The binder covered a helical face of DivIVA, a cell division protein from Bacillales. Along that face ran a greasy strip of phenylalanine, cysteine and methionine side chains, bordered by mostly acidic residues. Every structure and binding effect I describe came from prediction, and none from measurement.

Here is the target's sequence: MSKKYFTPEEANQLLPYVREEISFLQGLKSQFQDAYREREHLKKSQSATDDDLFTLECKLEFMEMEAQMRLQHMAASGIQVKDIDVGLVDFPALLNGEEVLLCWREGEEAVEHYHGLYDGFIGRKKLD

And here is the starting design, a minibinder of 63 residues: MVKLTKEQKAQARELIALFREEKKKGGTGDETAKRAENAFLATGNKNADIVIDFAYQFIAFFQ

Predicted starting complex, target first:
């Protein structure tokens, strides 16, 4: 099965979708952390019921499933989410026959950088 | 908040497991939820409506 490679133009056309997904995942991660802390707090409380703990456990399970489904959907499209908190996303590409990763970070207007497969964000270079 | 009996909680865990299994097949969250619900209903569980209603309070995370 062939690996999907993006042109910079294709990657840039997907940014509205990517922005929306990253924003959703950031909010979901925050909600997950809040629910997780609430569950841990309730475990120490003598007034907590089994119903309250069960409800939070189910909520955490559904949040995890949703995050996994969205990440899997992006990965199936070839999009690599590297860091949800900072909004770091890579798109596999070929430049002069060489495999690289087009790199976008939340806050940037467009996909204008790339790096080698193992160089990461710090090693990125501007397209031109 | 829907309160469930001990048996209904066990059935809710079964439904969650069905969600996880159907998730592996891909598709949208709505498609996954429908397949999991249908598989759960096919078990003939008398508590199915109550357990499904309980799970739907979390369905917003499938949007």
């Amino acid at each position: 099965m062939s690996k999907k490679y993006f042109t910079p133009e294709e990657a840039n056309q997907l940014l509205p979708y990517v922005r929306e997904e990253i924003s959703f995942l950031q909010g979901l991660k925050s909600q997950f952390q809040d629910a997780y802390r609430e569950r841990e707090h309730l475990k120490k409380s003598q007034s907590a019921t089994d119903d309250d703990l069960f409800t939070l456990e189910c909520k955490l399970e559904f949040m995890e499933m949703e995050a996994q489904m969205r990440l899997q959907h992006m990965a199936a499209s070839g999009i690599q989410v590297k860091d949800i908190d900072v909004g770091l996303v890579d798109f596999p590409a070929l430049l002069n026959g060489e495999e690289v990763l087009l790199c976008w970070r939340e806050g940037e207007e467009a996909v204008e950088h790339y790096h080698g497969l193992y160089d990461g964000f710090i090693g990125r270079k501007k397209l031109d | 908040m829907v309160k469930l009996t001990k048996e209904q909680k066990a059935q809710a865990r079964e439904l969650i497991a069905l969600f996880r299994e159907e998730k592996k097949k891909g598709g949208t969250g709505d498609e996954t939820a429908k397949r999991a619900e249908n598989a759960f209903l096919a078990t003939g569980n008398k508590n199915a409506d109550i357990v499904i209603d309980f799970a739907y309070q979390f369905i917003a995370f499938f949007q």

The binder met the strip mainly through its first and third helices. Each mutant was made from the best design so far, which I'll call the template, and compared with it. Both chains began with a Phe54 and a Phe62, so I'll say whose I mean.

We begin with F19W, which was predicted to reduce binding. In helix 1, the binder's Phe19 had rested against the target's Phe62 and Met65. With tryptophan there, the binder could not be placed reliably, perhaps because the larger ring did not fit that space.

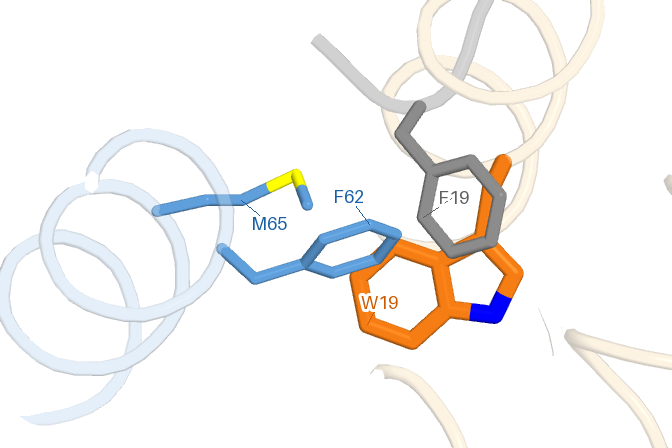
F19W is shown with the old side chain in gray, the new one in orange, and the target's Phe62 and Met65 in blue. In every panel, a dashed line is a polar contact in that particular model; the text goes by what most predictions agree on, which may be fewer bonds.

Consider R13V, which sharply worsened predicted binding. The binder's Arg13, also in helix 1, had lain against the target's Phe54, and the mutant had no dependable binding position. Arginine offers a long hydrocarbon stem as well as a charge, and valine may have lacked the reach or suited the helix poorly.

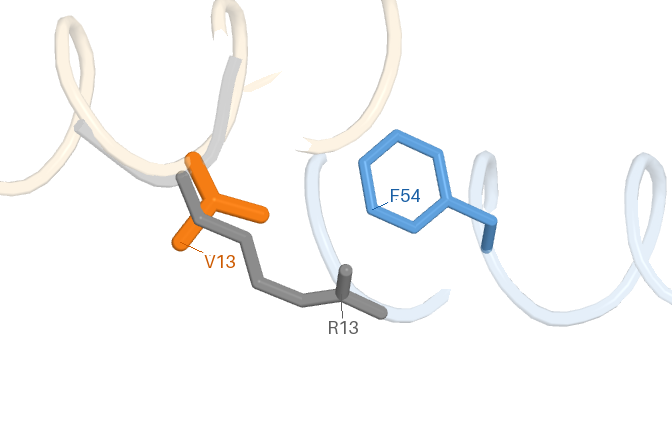
R13V is laid onto the template's pose beside the target's Phe54.

For K23N with F54N, computed binding was about unchanged, so the template stayed. Lys23 in helix 1 had touched the target's Met65, Gln68 and Met69, hydrogen bonding to Gln68; asparagine bonded to the backbone of Met65 instead. In helix 3, Asn54 only grazed the target's Phe54, where the old ring had met both that residue and Cys58. New contacts may have compensated: the binder's Leu4 reached the target's Phe54, while Lys9 and Arg13 formed salt bridges to the target's Asp50 and Glu57, respectively.

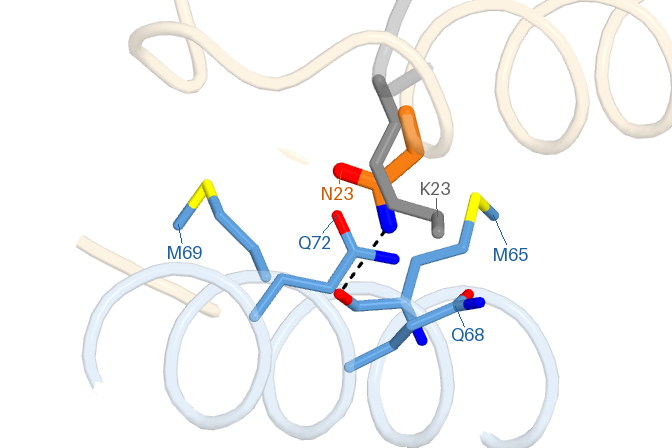
K23N appears with the target's Met65, Gln68, Met69 and Gln72.

Next came R20Y with F58Y, and the prediction was much reduced binding. Arg20 in helix 1 had paired with the target's Glu61 and Glu64, while Phe58 in helix 3 had nestled among the target's Thr55, Cys58, Lys59 and Phe62. No convincing complex emerged. Either the lost charge or a hydroxyl forced into a snug site could have been responsible.

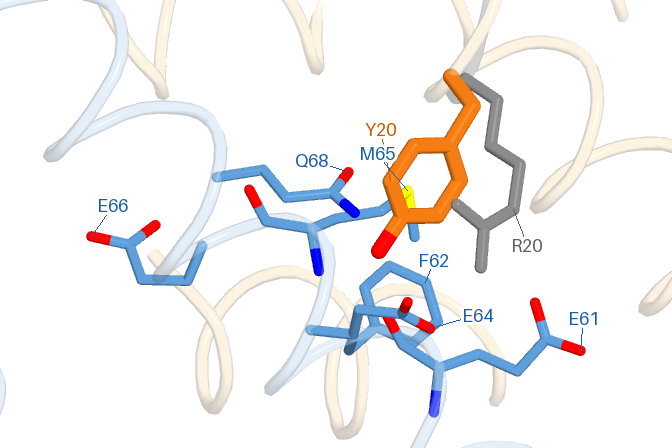
R20Y is overlaid on the template's pose near the target's Glu61, Glu64 and Met65.

Take K9W with F62R, which made modelled binding far worse and left the binder's placement uncertain. Lys9 in helix 1 had formed a salt bridge with the target's Asp51 and leaned on its Phe54. The binder's Phe62, in helix 3, had covered the target's Phe62, Glu66 and Met69. A charge pair and an aromatic contact went together, so I can't apportion the damage.

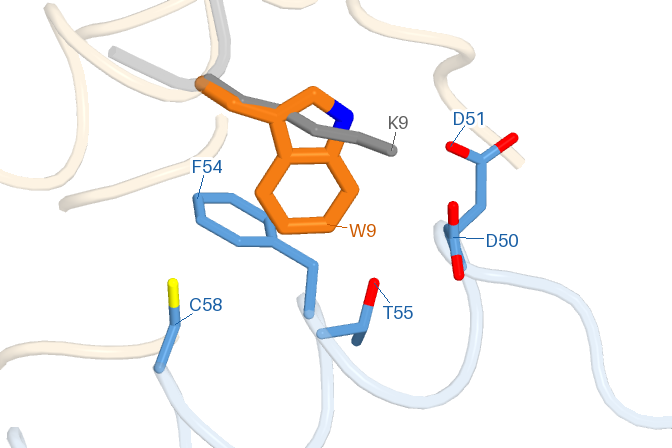
K9W is laid onto the template's pose by the target's Asp50, Asp51 and Phe54.

With K3Y and F62Q, predicted binding weakened relative to the template. Lys3, in the binder's opening loop, had only brushed the target's Asp51. That makes the loss of the binder's Phe62 ring the likelier cause, although there was no trustworthy structure to check this against.

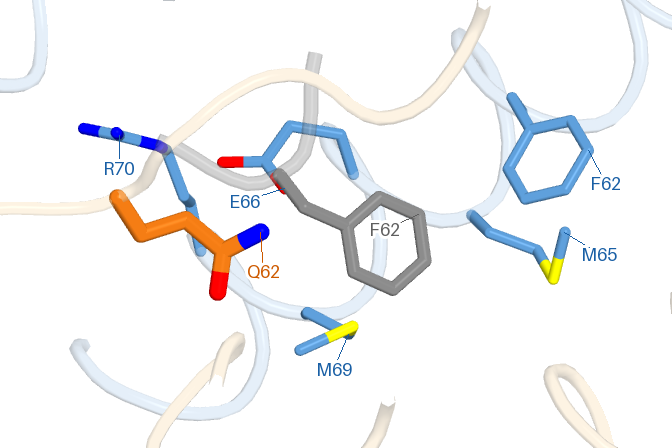
F62Q is superimposed on the template's pose beside the target's Phe62, Glu66 and Met69.

We turn to R20P with F62A, where the predicted call was reduced binding. The model gave no clear docking arrangement. Proline removed the binder's charge opposite the target's Glu61 and Glu64 and may have distorted helix 1, while alanine left little to cover the target's Phe62 and Met69. Either might have been enough.

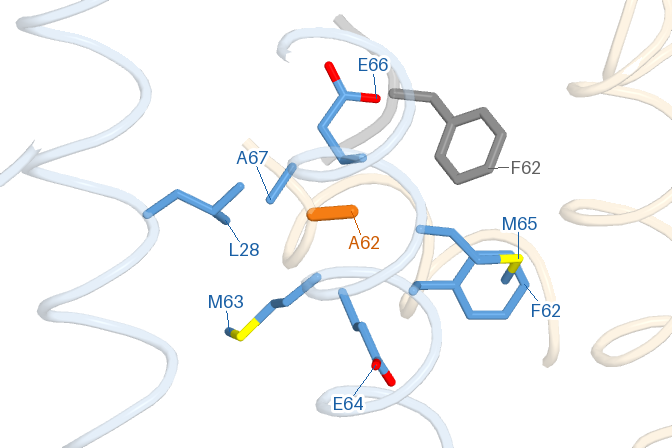
F62A is laid onto the template's pose with target residues including Phe62, Met63 and Glu66.

Consider G29F with A55Y, which improved predicted binding and became the template. Gly29 in helix 2 had scarcely reached the target's Met69, whereas phenylalanine spread across the target's Phe62, Glu66 and Met69. Tyr55 in helix 3 met the target's Phe62, as alanine had. The binder's Phe19 also gained the target's Met69, while Arg20 lost its bridge to the target's Glu64. Fuller coverage of the greasy strip plausibly helped, but neither substitution can take sole credit.

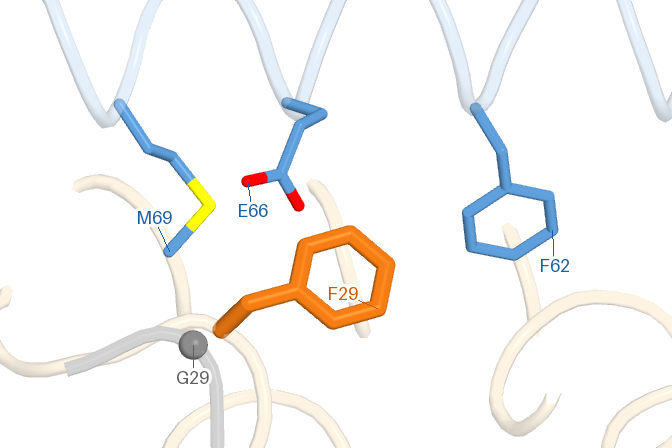
G29F is shown with the target's Phe62, Glu66 and Met69.

For F29L, computed binding improved on that template, and leucine was carried forward. It kept contact with the target's Glu66 but gave up Phe62 and Met69, while the binder's Phe54 picked up the target's Thr55. The smaller side chain may have let the helices settle differently, though the contacts alone did not explain the gain.

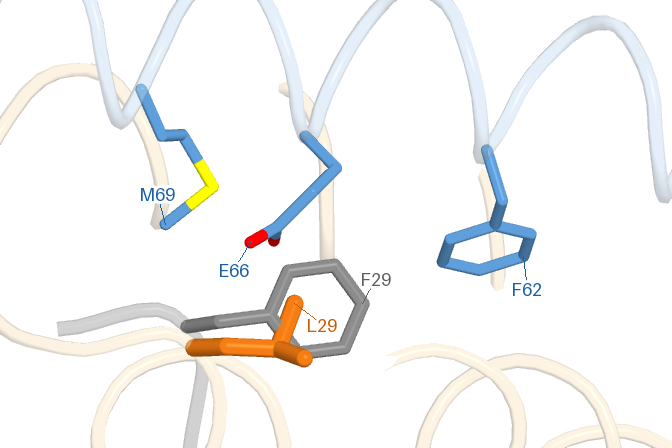
F29L appears beside the target's Phe62, Glu66 and Met69.

Then came L4R with R13Y, predicted to reduce binding greatly. The binder's loop residue Leu4 had sat at the fringe of the target's Asp51 and Phe54, and Arg13 had lain on that same ring. The mutant could not be docked with confidence. As with valine earlier, losing Arg13 may have been costly, though here the loop changed too.

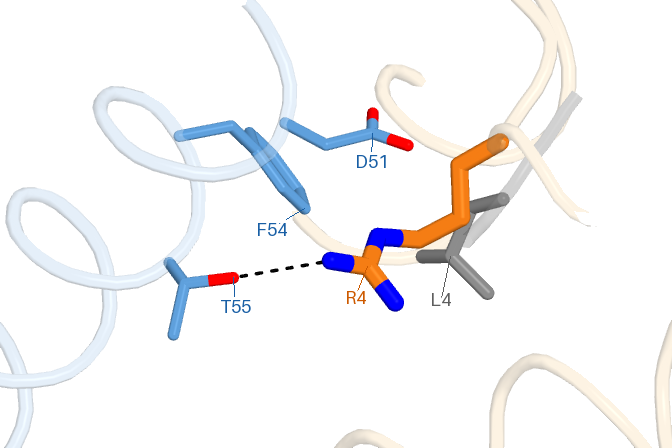
L4R is overlaid on the template's pose near the target's Asp51, Phe54 and Thr55.

Take L29I, which left modelled binding about where it was. Isoleucine rested on the target's Glu66 just as leucine had, suggesting that the branching of this binder side chain mattered little. The template kept leucine.

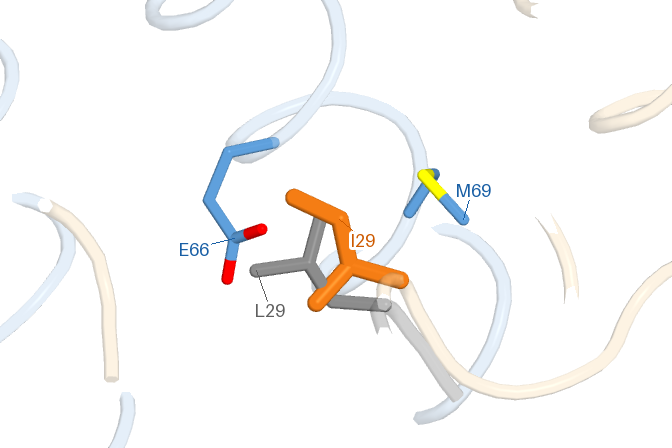
L29I is shown with the target's Glu66 and Met69.

With V2A and F61D, predicted binding was essentially unchanged, and neither was kept. In the binder's loop, Ala2 skimmed the target's Asp51 and Thr55, where valine had made no lasting contact. In helix 3, Phe61 had lain against the target's Lys59 and Met63, and aspartate engaged nothing steadily. That ring apparently contributed less than its contacts suggested.

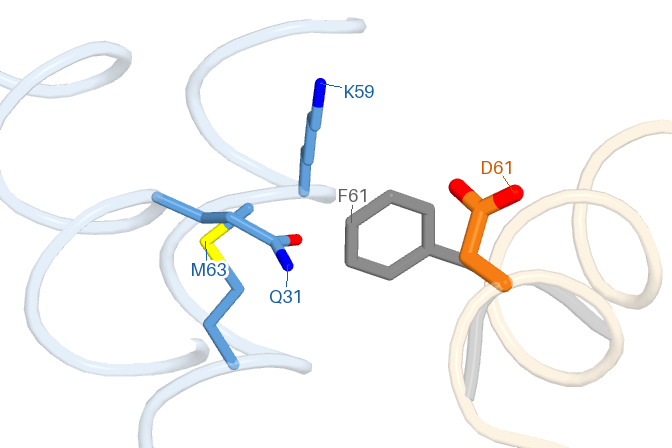
F61D appears with the target's Gln31, Lys59 and Met63.

We move to K3R, predicted to do next to nothing to binding. Both side chains made only glancing contact with the target's Asp51, so the substitution exchanged one positive charge for another at the edge of the interface. The template stayed.

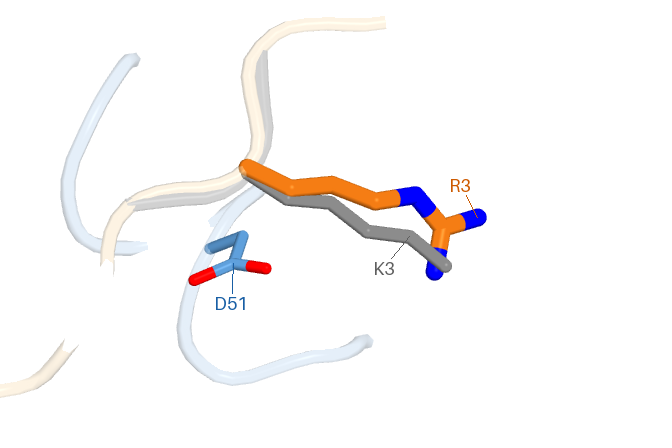
K3R is shown beside the target's Asp51.

Consider K23Y with F54L, which severely worsened computed binding and gave no reliable complex. The binder's Lys23 had stretched along the target's Met65 and Met69 and hydrogen bonded to Gln68. The binder's Phe54 had touched the target's Phe54, Thr55 and Cys58. Since an earlier template had tolerated asparagine at both positions, I suspect the shapes of the new side chains more than the loss of the old.

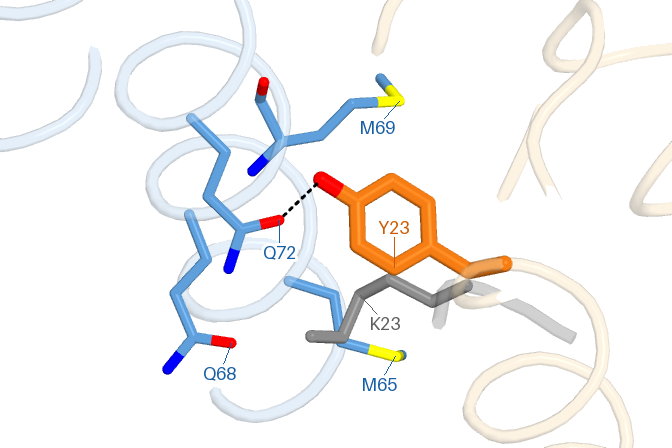
K23Y appears with the target's Met65, Gln68, Met69 and Gln72.

For F58V with F61L, predicted binding improved, and both entered the template. The binder's Val58 held on to the target's Cys58, Lys59 and Phe62 but let go of Thr55. Its Leu61 kept the target's Lys59 but not Met63. Helix 3 may have sat more comfortably with less bulk, which would also fit the poor showing of the Tyr58 mutant, but neither substitution was tested alone.

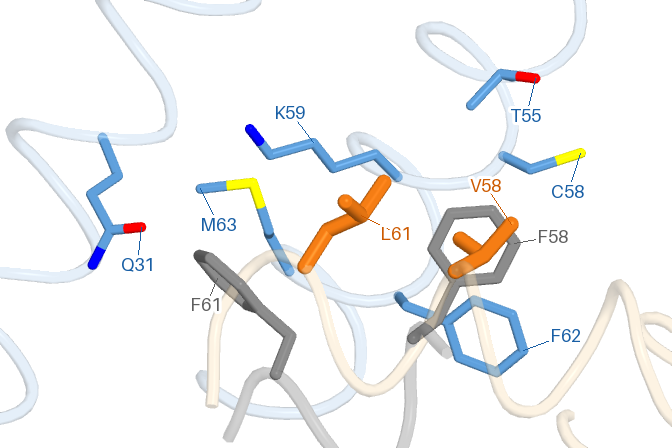
F58V and F61L are shown with the target's Thr55, Cys58, Lys59, Phe62 and Met63.

Next was L29N with L61E, and the predicted call was far weaker binding. The binder's Asn29 hydrogen bonded to the target's Glu66, its Glu61 formed a salt bridge with the target's Lys59, and its Lys23 bridged to the target's Glu66. However, the target's Met69 lost the binder's Phe19 and Thr32, and the target's Gln68 lost its bond to Lys23. Polar groups must shed water to pair up, and these new pairs probably did not repay the lost hydrophobic contact.

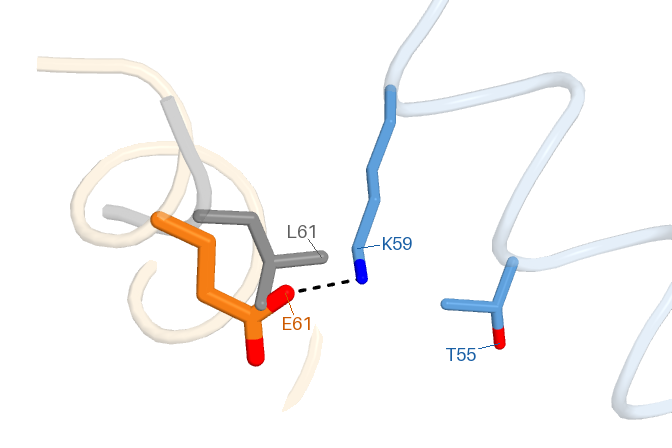
L61E appears beside the target's Thr55 and Lys59.

Take R20K with L29F, which improved modelled binding and became the template. The binder's Lys20 preserved the salt bridge to the target's Glu61 and the contact with Met65, and it also lay along that glutamate. The binder's Phe29 again spanned the target's Phe62, Glu66 and Met69. Remember that leucine had beaten phenylalanine here before. Either lysine supplied the gain, or the ring suited its altered surroundings better.

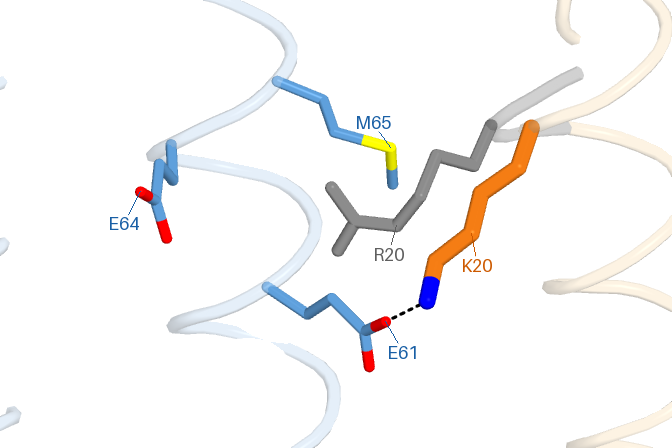
R20K is shown with the target's Glu61, Glu64 and Met65.

With T28S and Q63R, predicted binding was about level with the template, which was retained. Both lay in binder loops. Ser28, like threonine, hardly met the target's Met69. Arg63 replaced a hydrogen bond to the target's Glu66 with a salt bridge but came close to the target's Arg70, so attraction and repulsion may have cancelled.

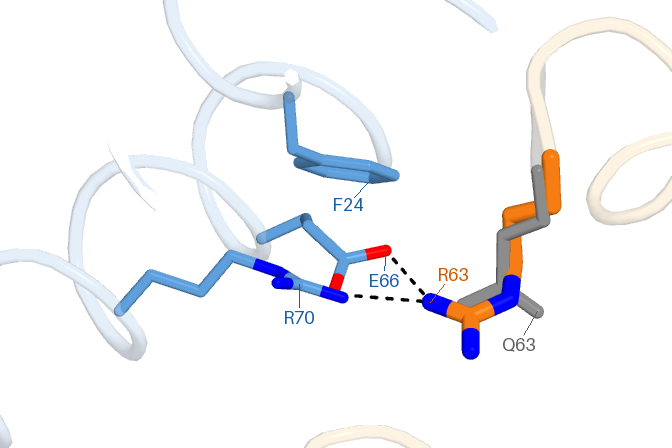
Q63R appears with the target's Phe24, Glu66 and Arg70.

The best design overall therefore carried R20K, G29F, A55Y, F58V and F61L. Its predicted binding ranked far above that of the start, and its interface was modelled with confidence.

Here is its sequence: MVKLTKEQKAQARELIALFKEEKKKGGTFDETAKRAENAFLATGNKNADIVIDFYYQVIALFQ

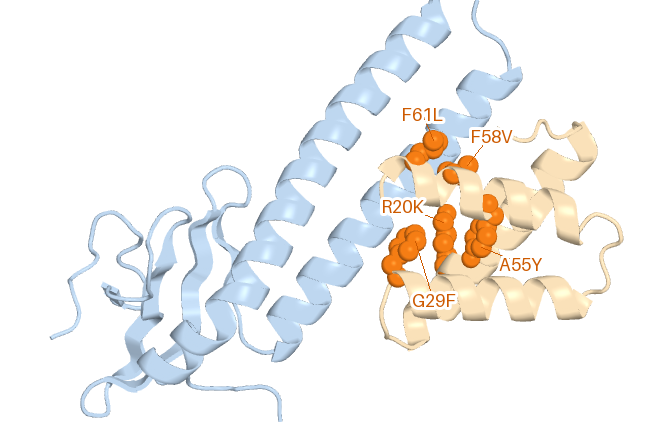
The whole final complex has the target in pale blue, the binder in pale orange, and the side chains that differ from the start as orange spheres.

So what did this target want? The predictions favored hydrophobic cover for its strip, especially around its Phe62, which the binder surrounded with Ile16, Phe19, Phe29, Tyr55, Val58, Ile59 and its own Phe62. On the binder, they favored phenylalanine at 19 and 62, a sizeable nonpolar side chain at 29, and smaller aliphatic ones at 58 and 61, taken as a pair. Along the polar border, the best design used the long, positive side chains of Lys9, Arg13, Lys20 and Lys23. These lay across the strip while reaching the target's Asp51, Glu57, Glu61 and Gln68, respectively.

The predictions argued most directly against tryptophan at binder position 19 and valine at 13. From paired substitutions, and so less certainly, they also argued against replacing the binder's Phe62, putting tyrosine at 13, 20, 23 or 58, placing proline in helix 1, and trading hydrophobic cover for extra polar bonds.